Review of a minibinder against the Bacillus methyltransferase YxjB

The surface the binder covers on YxjB, a putative 23S rRNA methyltransferase from Bacillus, is made largely of loops, with parts of several helices and strands. The 65-residue minibinder lays its first helix across it, supported by two more. All structures and binding outcomes here are computed predictions, not measurements.

Target sequence: MKRTVDFSMFRCPLCDSSMDAASGKSLICTERGHTFDLSRHGYVNFLTKPVKTSYGAELFEARSRLIGECGFFDPLHDAIAELISHPKSGHEAFTILDSGCGEGSHLNALCGFDYAGKAAIGTGIDLSKDGILKASKAFKDLMWAVADVARAPFHDRQFDVVLSIFSPSNYAEFHRLLKNDGMLIKVVPRSDYLIELRQFLYTDSPRRTYSNTAAVERFTANAAHSRPVRLRYVKTLDQQAIHWLLKMTPLAWSAPKDRVSLLKEMKSADITVDVDILIGMK

Starting binder sequence: MNIRDEQIGVILYMFYETFFILGLKTVDERVDFFREHDLMDKIEEVGGDEEDMREYLEEHPEDFQ

A model of the two together, with the target as the first chain:
């Protein structure tokens, strides 16, 4: 049986009051009686109608395979873990939120590192029920919720670390959720991110040179002592991993089908990951 | 956020990274991209249309920066 979530951290997204468990099947807020389903897989639905799409399950399966089996982002996980490596918590554990966690593979990998003997207690939220369902089935030791990242269902100052990996950032909410001296980590693409796919799939008039300058400036304005750490590496994908990449990225969904089919026939491809890891303090 | 907005949000957040790496910076550019590449059917699957997409992007600019 999946370990249930410590409900003391949860705050009702509708009225801001605390939550109580009811019969192991729901959470009920203490002041207004708003009720949210606790899934038999251990995640909480904080949306009145969680979103599913016709393609979400396949997308998140492919993402899980690419991250977990291929290790496409292993160097990224190593770099982030090194940046976290000495958490300031005075306890034997520290807390991480992955805001926009999708199917949860990034958070799971990051919670598996050694942090000077401290345990990482991970929580992930995403708007997509398809992602959270997969996360809760695959990673039963972590906490998962379907929630709006702009109104996260947690009390103030719950997290030592907030992650935003290729995901939207709501800095007011991140600051609310971070403990004092908490750490904010955001991953944004740089100009060479997936450049082999972009150049192959979009061969018409060149897309303008991508720059993440605005995203970096916004992070810097919202995080104390902020700095970027560049990470660039090439991963060789076999044919199966190419298929997973093409399924998980909307870059491929919008491309001409004949170009996508040519990529699917390749036996291997070298794919560039090029990112800035933005790190700052509350 | 109403139910329609949450459903549109999930779709658009799937394109978050793609908007950046293709250099699609403005609401107009992102909507044009969806229209020109036959992606508007994804918005339509959840009961939205092009105007709903535009309104979402205009109402949540920080989410896509």
């Amino acid at each position: 049986m999946k370990r249930t979530v410590d409900f003391s951290m949860f705050r009702c997204p509708l009225c801001d009051s605390s939550m109580d468990a009811a019969s192991g099947k729901s959470l009920i807020c203490t002041e207004r009686g708003h009720t949210f389903d606790l899934s038999r897989h251990g995640y909480v639905n904080f949306l009145t109608k969680p979103v599913k799409t016709s393609y979400g399950a396949e997308l998140f399966e492919a993402r899980s395979r690419l991250i977990g089996e291929c290790g496409f982002f292993d160097p990224l996980h190593d770099a982030i873990a090194e940046l976290i490596s000495h958490p300031k918590s005075g306890h034997e554990a520290f807390t991480i939120l992955d805001s926009g966690c999708g199917e949860g593979s990034h958070l799971n990998a990051l919670c598996g590192f050694d942090y000077a003997g401290k345990a990482a207690i991970g929580t992930g939220i995403d708007l997509s029920k398809d992602g959270i369902l997969k996360a809760s089935k695959a990673f039963k030791d972590l906490m998962w919720a379907v929630a709006d990242v702009a109104r996260a269902p947690f009390h103030d100052r719950q997290f030592d670390v907030v992650l935003s990996i290729f995901s939207p950032s709501n800095y007011a909410e991140f600051h609310r959720l971070l403990k004092n001296d908490g750490m904010l980590i955001k991953v944004v693409p740089r100009s060479d991110y997936l450049i082999e796919l972009r150049q192959f799939l979009y061969t018409d008039s060149p897309r303008r040179t991508y720059s993440n300058t605005a995203a970096v400036e916004r992070f810097t304005a919202n995080a104390a002592h902020s700095r970027p750490v560049r990470l660039r590496y090439v991963k060789t994908l076999d044919q199966q991993a190419i298929h997973w990449l093409l399924k998980m990225t909307p870059l491929a969904w919008s491309a001409p089908k004949d170009r996508v089919s040519l990529l699917k026939e390749m036996k291997s491809a070298d794919i560039t990951v090029d990112v800035d890891i933005l790190i700052g303090m509350k | 956020m109403n139910i329609r907005d949450e459903q549109i949000g999930v779709i658009l957040y799937m394109f978050y990274e793609t908007f950046f790496i293709l250099g699609l910076k403005t609401v107009d550019e992102r909507v044009d991209f969806f229209r020109e590449h036959d992606l508007m059917d994804k918005i339509e699957e959840v009961g939205g249309d092009e105007e709903d997409m535009r309104e979402y992007l205009e109402e949540h600019p920080e989410d896509f920066q």

Each step mutates the incumbent, the best design so far, and is compared with it. Mutations always refer to the binder. They come in pairs, so neither partner can be assigned the outcome alone.

Predicted binding under I3V+F20Q is improved. Both sit in the first helix. Val3 keeps the isoleucine's contact with target Lys49, while Gln20 retains target Tyr210 and adds Pro189, so this spot apparently needs no aromatic ring. Elsewhere, binder Glu29 gains a salt bridge to target Arg208. This design becomes the incumbent.

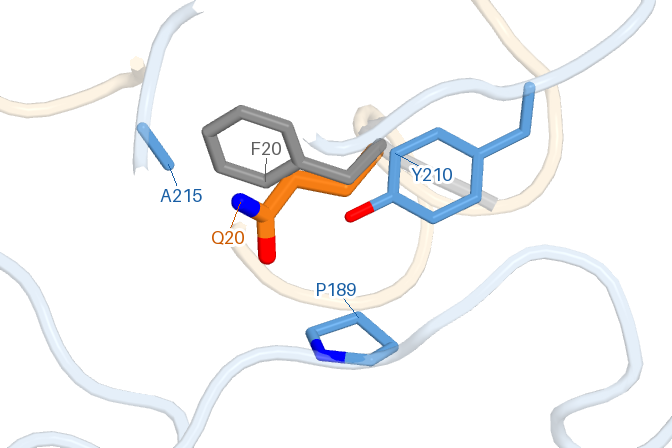
F20Q beside target Pro189 and Tyr210, with the old side chain gray, the new one orange and target residues blue. In every panel, a dashed line is a polar contact in that particular model; only those that persist from model to model count as bonds in the text.

For modelled binding, M14F+Q20M is inconsequential. In the first helix, Phe14 keeps the methionine's contacts with target Tyr55 and Trp253 and extends to Leu59 and Phe60. Met20 meets the same target residues as glutamine. The added hydrophobic contact brings no net gain, and the incumbent stays.

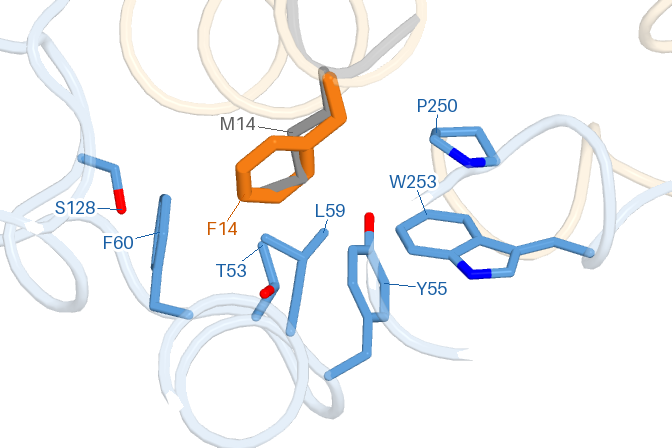
M14F with target Tyr55, Leu59, Phe60 and Trp253.

With F15M+L39Y, the prediction is a large loss of affinity. Met15 still lies against target Pro250 and Trp253, but lacks phenylalanine's flat, rigid face. In the third helix, Tyr39 keeps target Ser254 and adds Trp253 and a hydrogen bond to the Pro250 backbone. Binder Val10 and Tyr13 each lose a contact, which may mean the bulkier residue shifts the first helix. Both mutations are dropped.

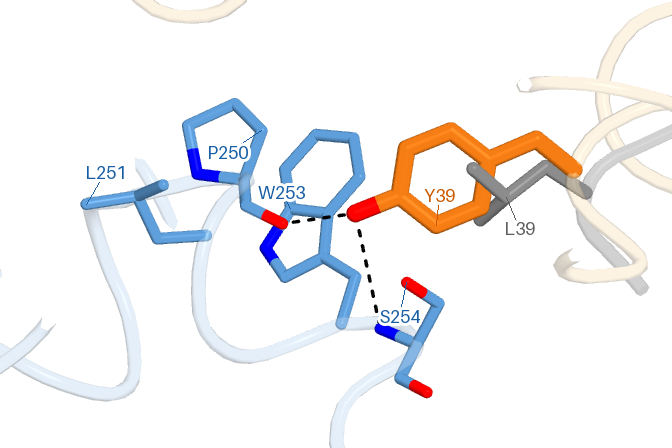
L39Y with target Pro250, Trp253 and Ser254.

The expected effect of V10K+L24A on affinity is strongly detrimental. Val10, in the first helix, touches target Val51, Leu127 and Ser128; lysine keeps only Ser128, plausibly because a long, charged chain suits the nonpolar pair poorly. In the following loop, Ala24 gives up the leucine's contact with target Arg208, and binder Glu29 loses its salt bridge there. The incumbent stands.

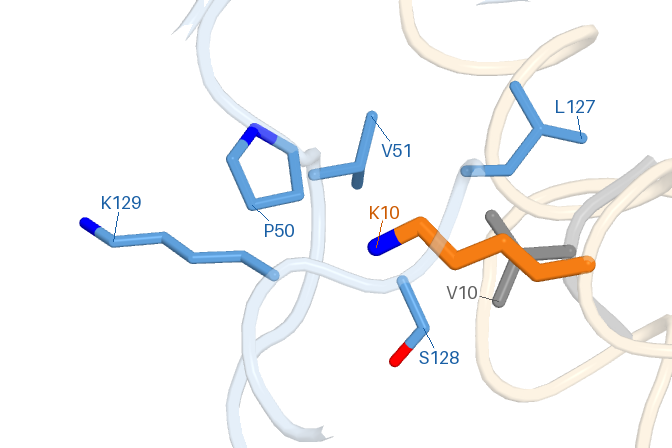
V10K with target Val51, Leu127 and Ser128.

Given T18D+H37N, the model expects greatly diminished binding. In the first helix, Asp18 keeps the threonine's contacts with target Pro250 and Leu251, including a hydrogen bond to the Leu251 backbone, but putting a charge against these nonpolar residues is probably costly. In the second helix, Asn37 still touches target Ser254 but loses the histidine's hydrogen bond to its backbone and the contact with Tyr202. Neither is kept.

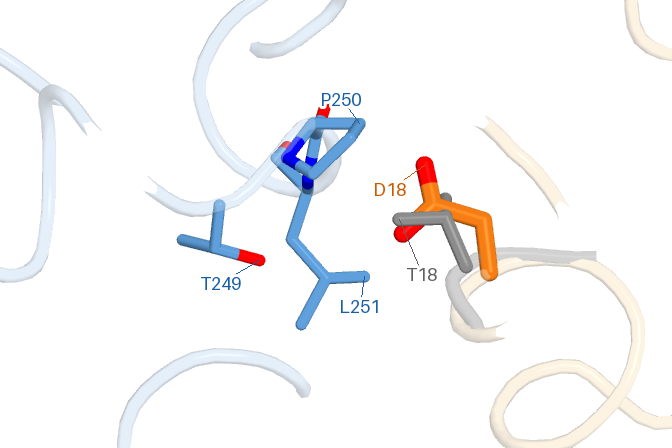
T18D with target Thr249, Pro250 and Leu251.

Swap in Q7Y+F15I and the design is predicted to bind more weakly. Tyr7, early in the first helix, keeps target Val51 and adds a hydrogen bond to the Lys49 backbone. Ile15 keeps phenylalanine's neighbours, though a branched chain may fit them less well. Binder Tyr16 also loses its hydrogen bonds to target Lys186 and Ser167. The pair is discarded.

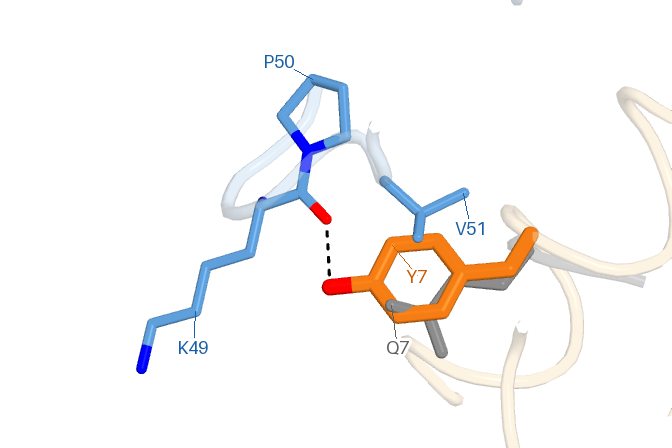
Q7Y with target Lys49, Pro50 and Val51.

Computed binding under Y16M+L22Y is severely impaired. Tyr16, midway along the first helix, rests against target Phe166, Ser167 and Pro168 and hydrogen-bonds to Lys186 and the Ser167 backbone. Methionine makes neither bond and only grazes that loop. At the helix's end, Tyr22 keeps target Tyr202 and Leu251 and adds Arg208, which seems inadequate compensation. The incumbent is unchanged.

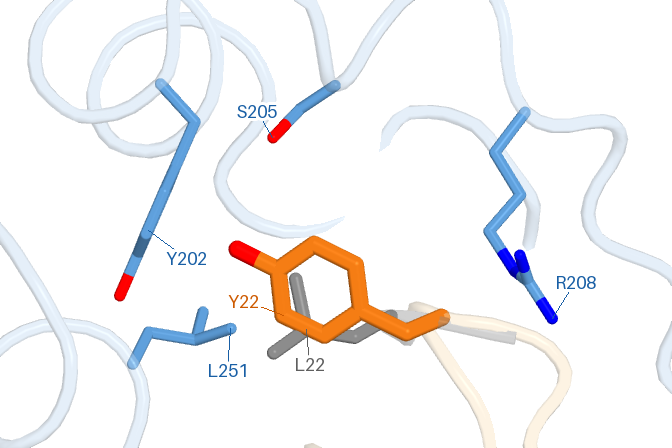
L22Y with target Tyr202, Arg208 and Leu251.

For predicted binding, E6Q+V10S is beneficial. Gln6, near the start of the first helix, keeps target Leu47 and adds Leu127; a neutral amide may sit more comfortably by these leucines than a carboxylate. The small Ser10 still touches target Val51 and Leu127. Binder Gln7 gains a hydrogen bond to the target's Lys49 backbone, while those from binder Tyr16 and Thr18 to the target backbone disappear, suggesting they are dispensable. This is the new incumbent.

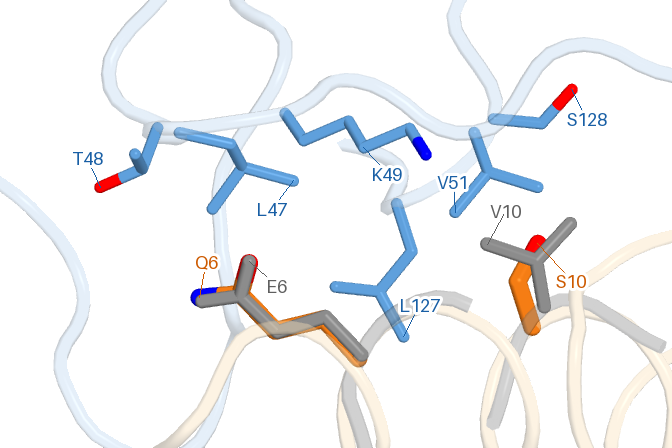
E6Q+V10S with target Leu47, Val51 and Leu127.

With Q6N+S10R, the prediction is a loss of affinity. The shorter Asn6 only brushes target Leu47 and Asp148. Arg10 keeps the serine's partners and adds target Ser128, but binder Gln7 loses its new hydrogen bond. As with lysine, a long positive chain may be awkward at position 10. Neither mutation carries forward.

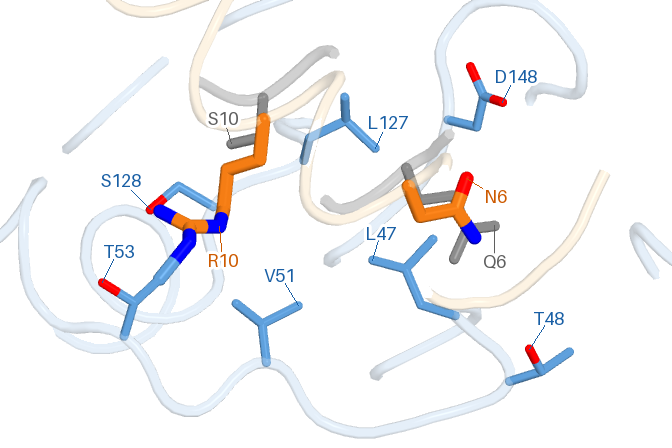
Q6N+S10R with target Leu47, Val51, Leu127 and Asp148.

The computed effect of Y16F+I21F on affinity is highly detrimental. Phe16 keeps the ring contacts but has no hydroxyl for target Lys186. Late in the first helix, Phe21 meets the same cluster as isoleucine, target Pro189, Tyr193, Arg198, Tyr210 and Leu251, yet loses the hydrogen bond from its backbone to Arg198, perhaps because the ring is too bulky. The incumbent holds.

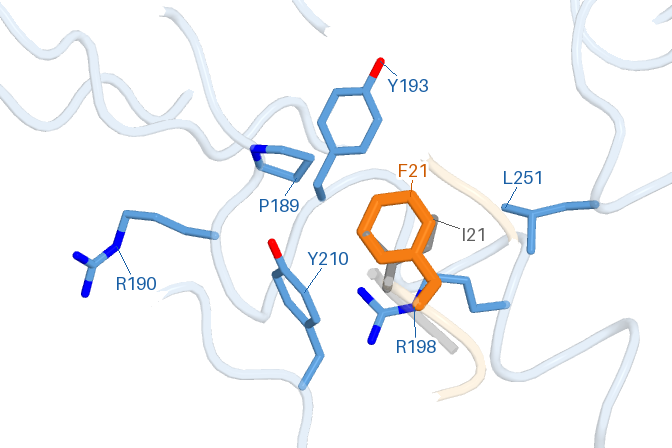
I21F with target Pro189, Tyr193, Arg198, Tyr210 and Leu251.

Given I21A+E62N, the model expects much weaker binding. Ala21 preserves the hydrogen bond to target Arg198 but loses all the isoleucine's packing, probably leaving the cluster unfilled. In the binder's tail, Asn62 still touches target Arg218 but no longer hydrogen-bonds to it through the backbone. Both are dropped.

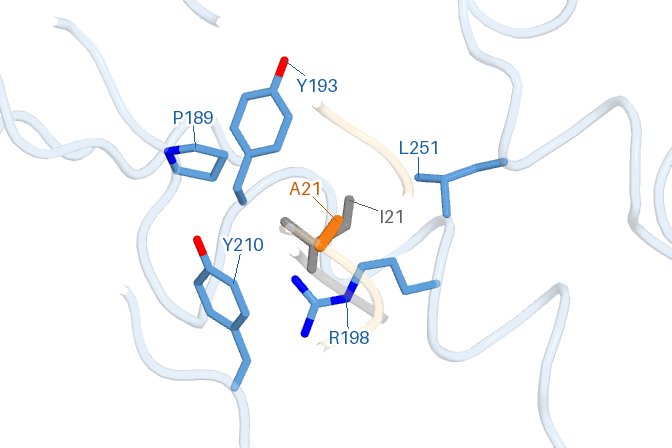
I21A with target Pro189, Tyr193, Arg198, Tyr210 and Leu251.

Swap in T18Y+K42Y and the modelled binder ends up far weaker. Tyr18 still meets target Pro250 and Leu251, and Tyr42, in the third helix, still meets target Tyr55 and Trp253. These contacts do not explain the loss. Binder Val3, Gln6 and Gln7 each lose an interaction, so the larger rings may displace the first helix. The incumbent remains.

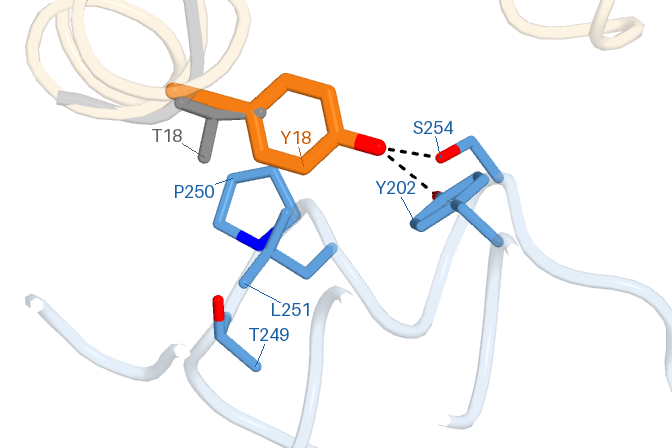
T18Y with target Thr249, Pro250 and Leu251.

Predicted binding under Q6P+E36R is preserved. Pro6 only skims target Leu47, Val51 and Leu127, and may be tolerated because it lies near the helix's start. In the second helix, Glu36 has only marginal contact with target Arg207, and arginine finds no lasting partner. With no gain, the incumbent stays.

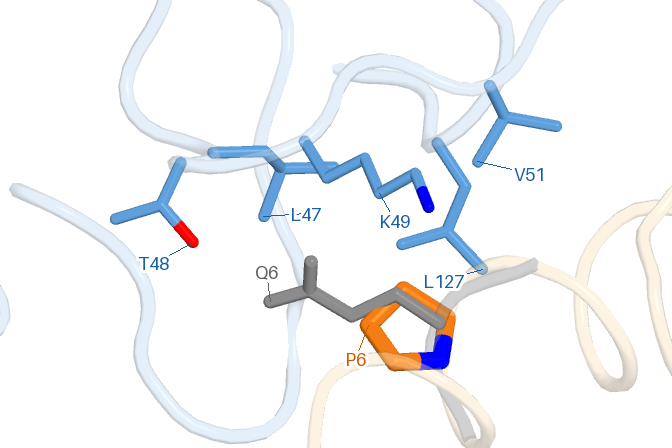
Q6P with target Leu47, Val51 and Leu127.

For computed binding, L39Q+E62K is beneficial. Leu39 touches only target Ser254; glutamine adds Trp253 and a hydrogen bond to its backbone. A slim, flexible polar chain may fit here more easily than tyrosine's ring. Lys62 keeps the backbone hydrogen bond to target Arg218 despite the reversed charge, consistent with a main-chain interaction. Binder Gln6 trades target Leu47 for a hydrogen bond to Asp148. This design takes over as incumbent.

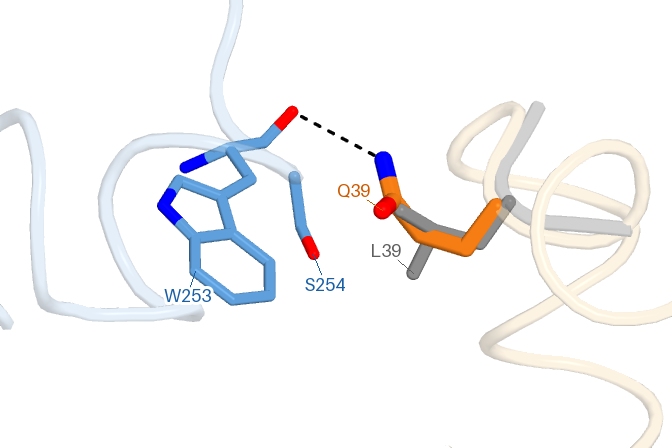
L39Q with target Trp253 and Ser254.

With F15L+I21V, the prediction is a large loss of affinity. Leu15 keeps target Pro250 and Trp253 and adds Tyr55, but again lacks the ring. Val21, just one carbon smaller than isoleucine, loses target Tyr210, Leu251 and the hydrogen bond to Arg198, suggesting that this site demands a close fit. Neither is retained.

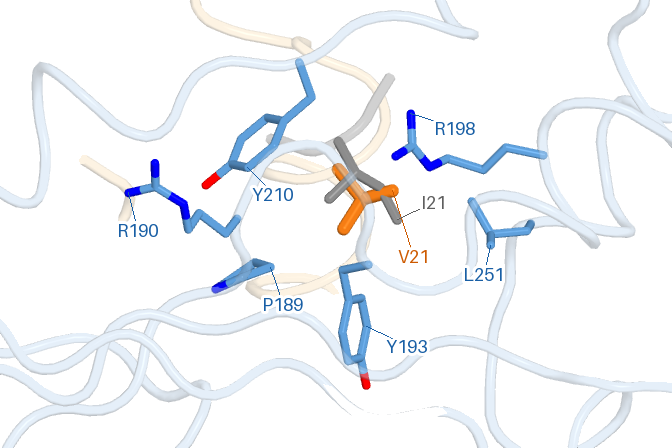
I21V with target Pro189, Tyr193, Arg198, Tyr210 and Leu251.

No appreciable effect on affinity is expected from M14W+E29D. Trp14 adds target Gly56, Leu59 and Phe60 to the methionine's contacts. In the second helix, Asp29 forms a salt bridge with target Arg208, which Glu29 by now scarcely reaches. Binder Gln6 and Gln7 lose their hydrogen bonds, possibly offsetting these additions. The incumbent is kept.

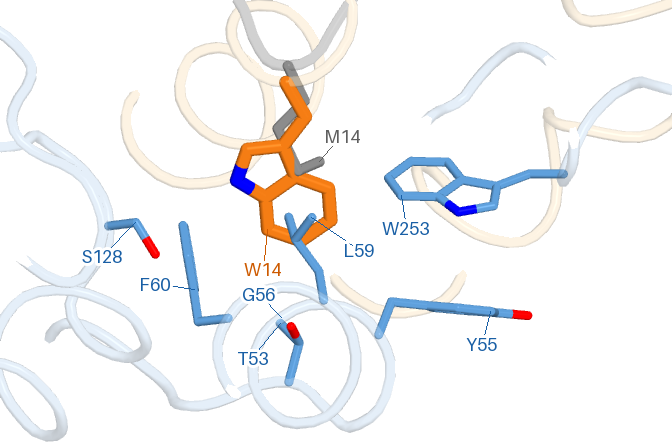
M14W with target Tyr55, Gly56, Leu59, Phe60 and Trp253.

The best design carries I3V+E6Q+V10S+F20Q+L39Q+E62K. It is predicted to bind far better than the start, and its interface is modelled with confidence.

Final binder sequence: MNVRDQQIGSILYMFYETFQILGLKTVDERVDFFREHDQMDKIEEVGGDEEDMREYLEEHPKDFQ

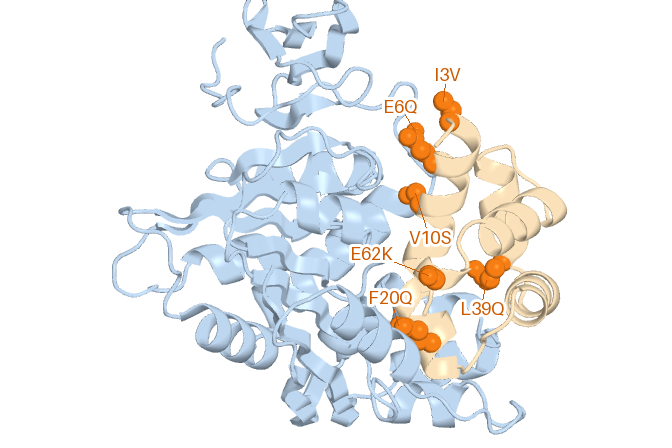
The final complex, with the target pale blue, the binder pale orange and side chains that differ from the start as orange spheres.

The predictions favor leaving the core of the binder's first helix intact: aromatic Phe15 against target Pro250 and Trp253, Tyr16 with its hydroxyl at target Lys186, small uncharged Thr18 beside target Leu251, and Ile21 filling the cluster around target Pro189 and Tyr193. Every pair that alters one of these fares worse, although no mutation is tested alone.

Around that core, the predictions favor neutral polar side chains: glutamine at binder positions 6, 20 and 39, and serine at 10. Binder His37 and the backbone of residue 62 supply hydrogen bonds to target Ser254 and Arg218 that appear worth keeping. Position 14 accepts larger aromatics without evident gain. The changes to avoid are long positive chains at 10, charge or bulk at 18, tyrosine at 39, and either shrinking or enlarging Ile21.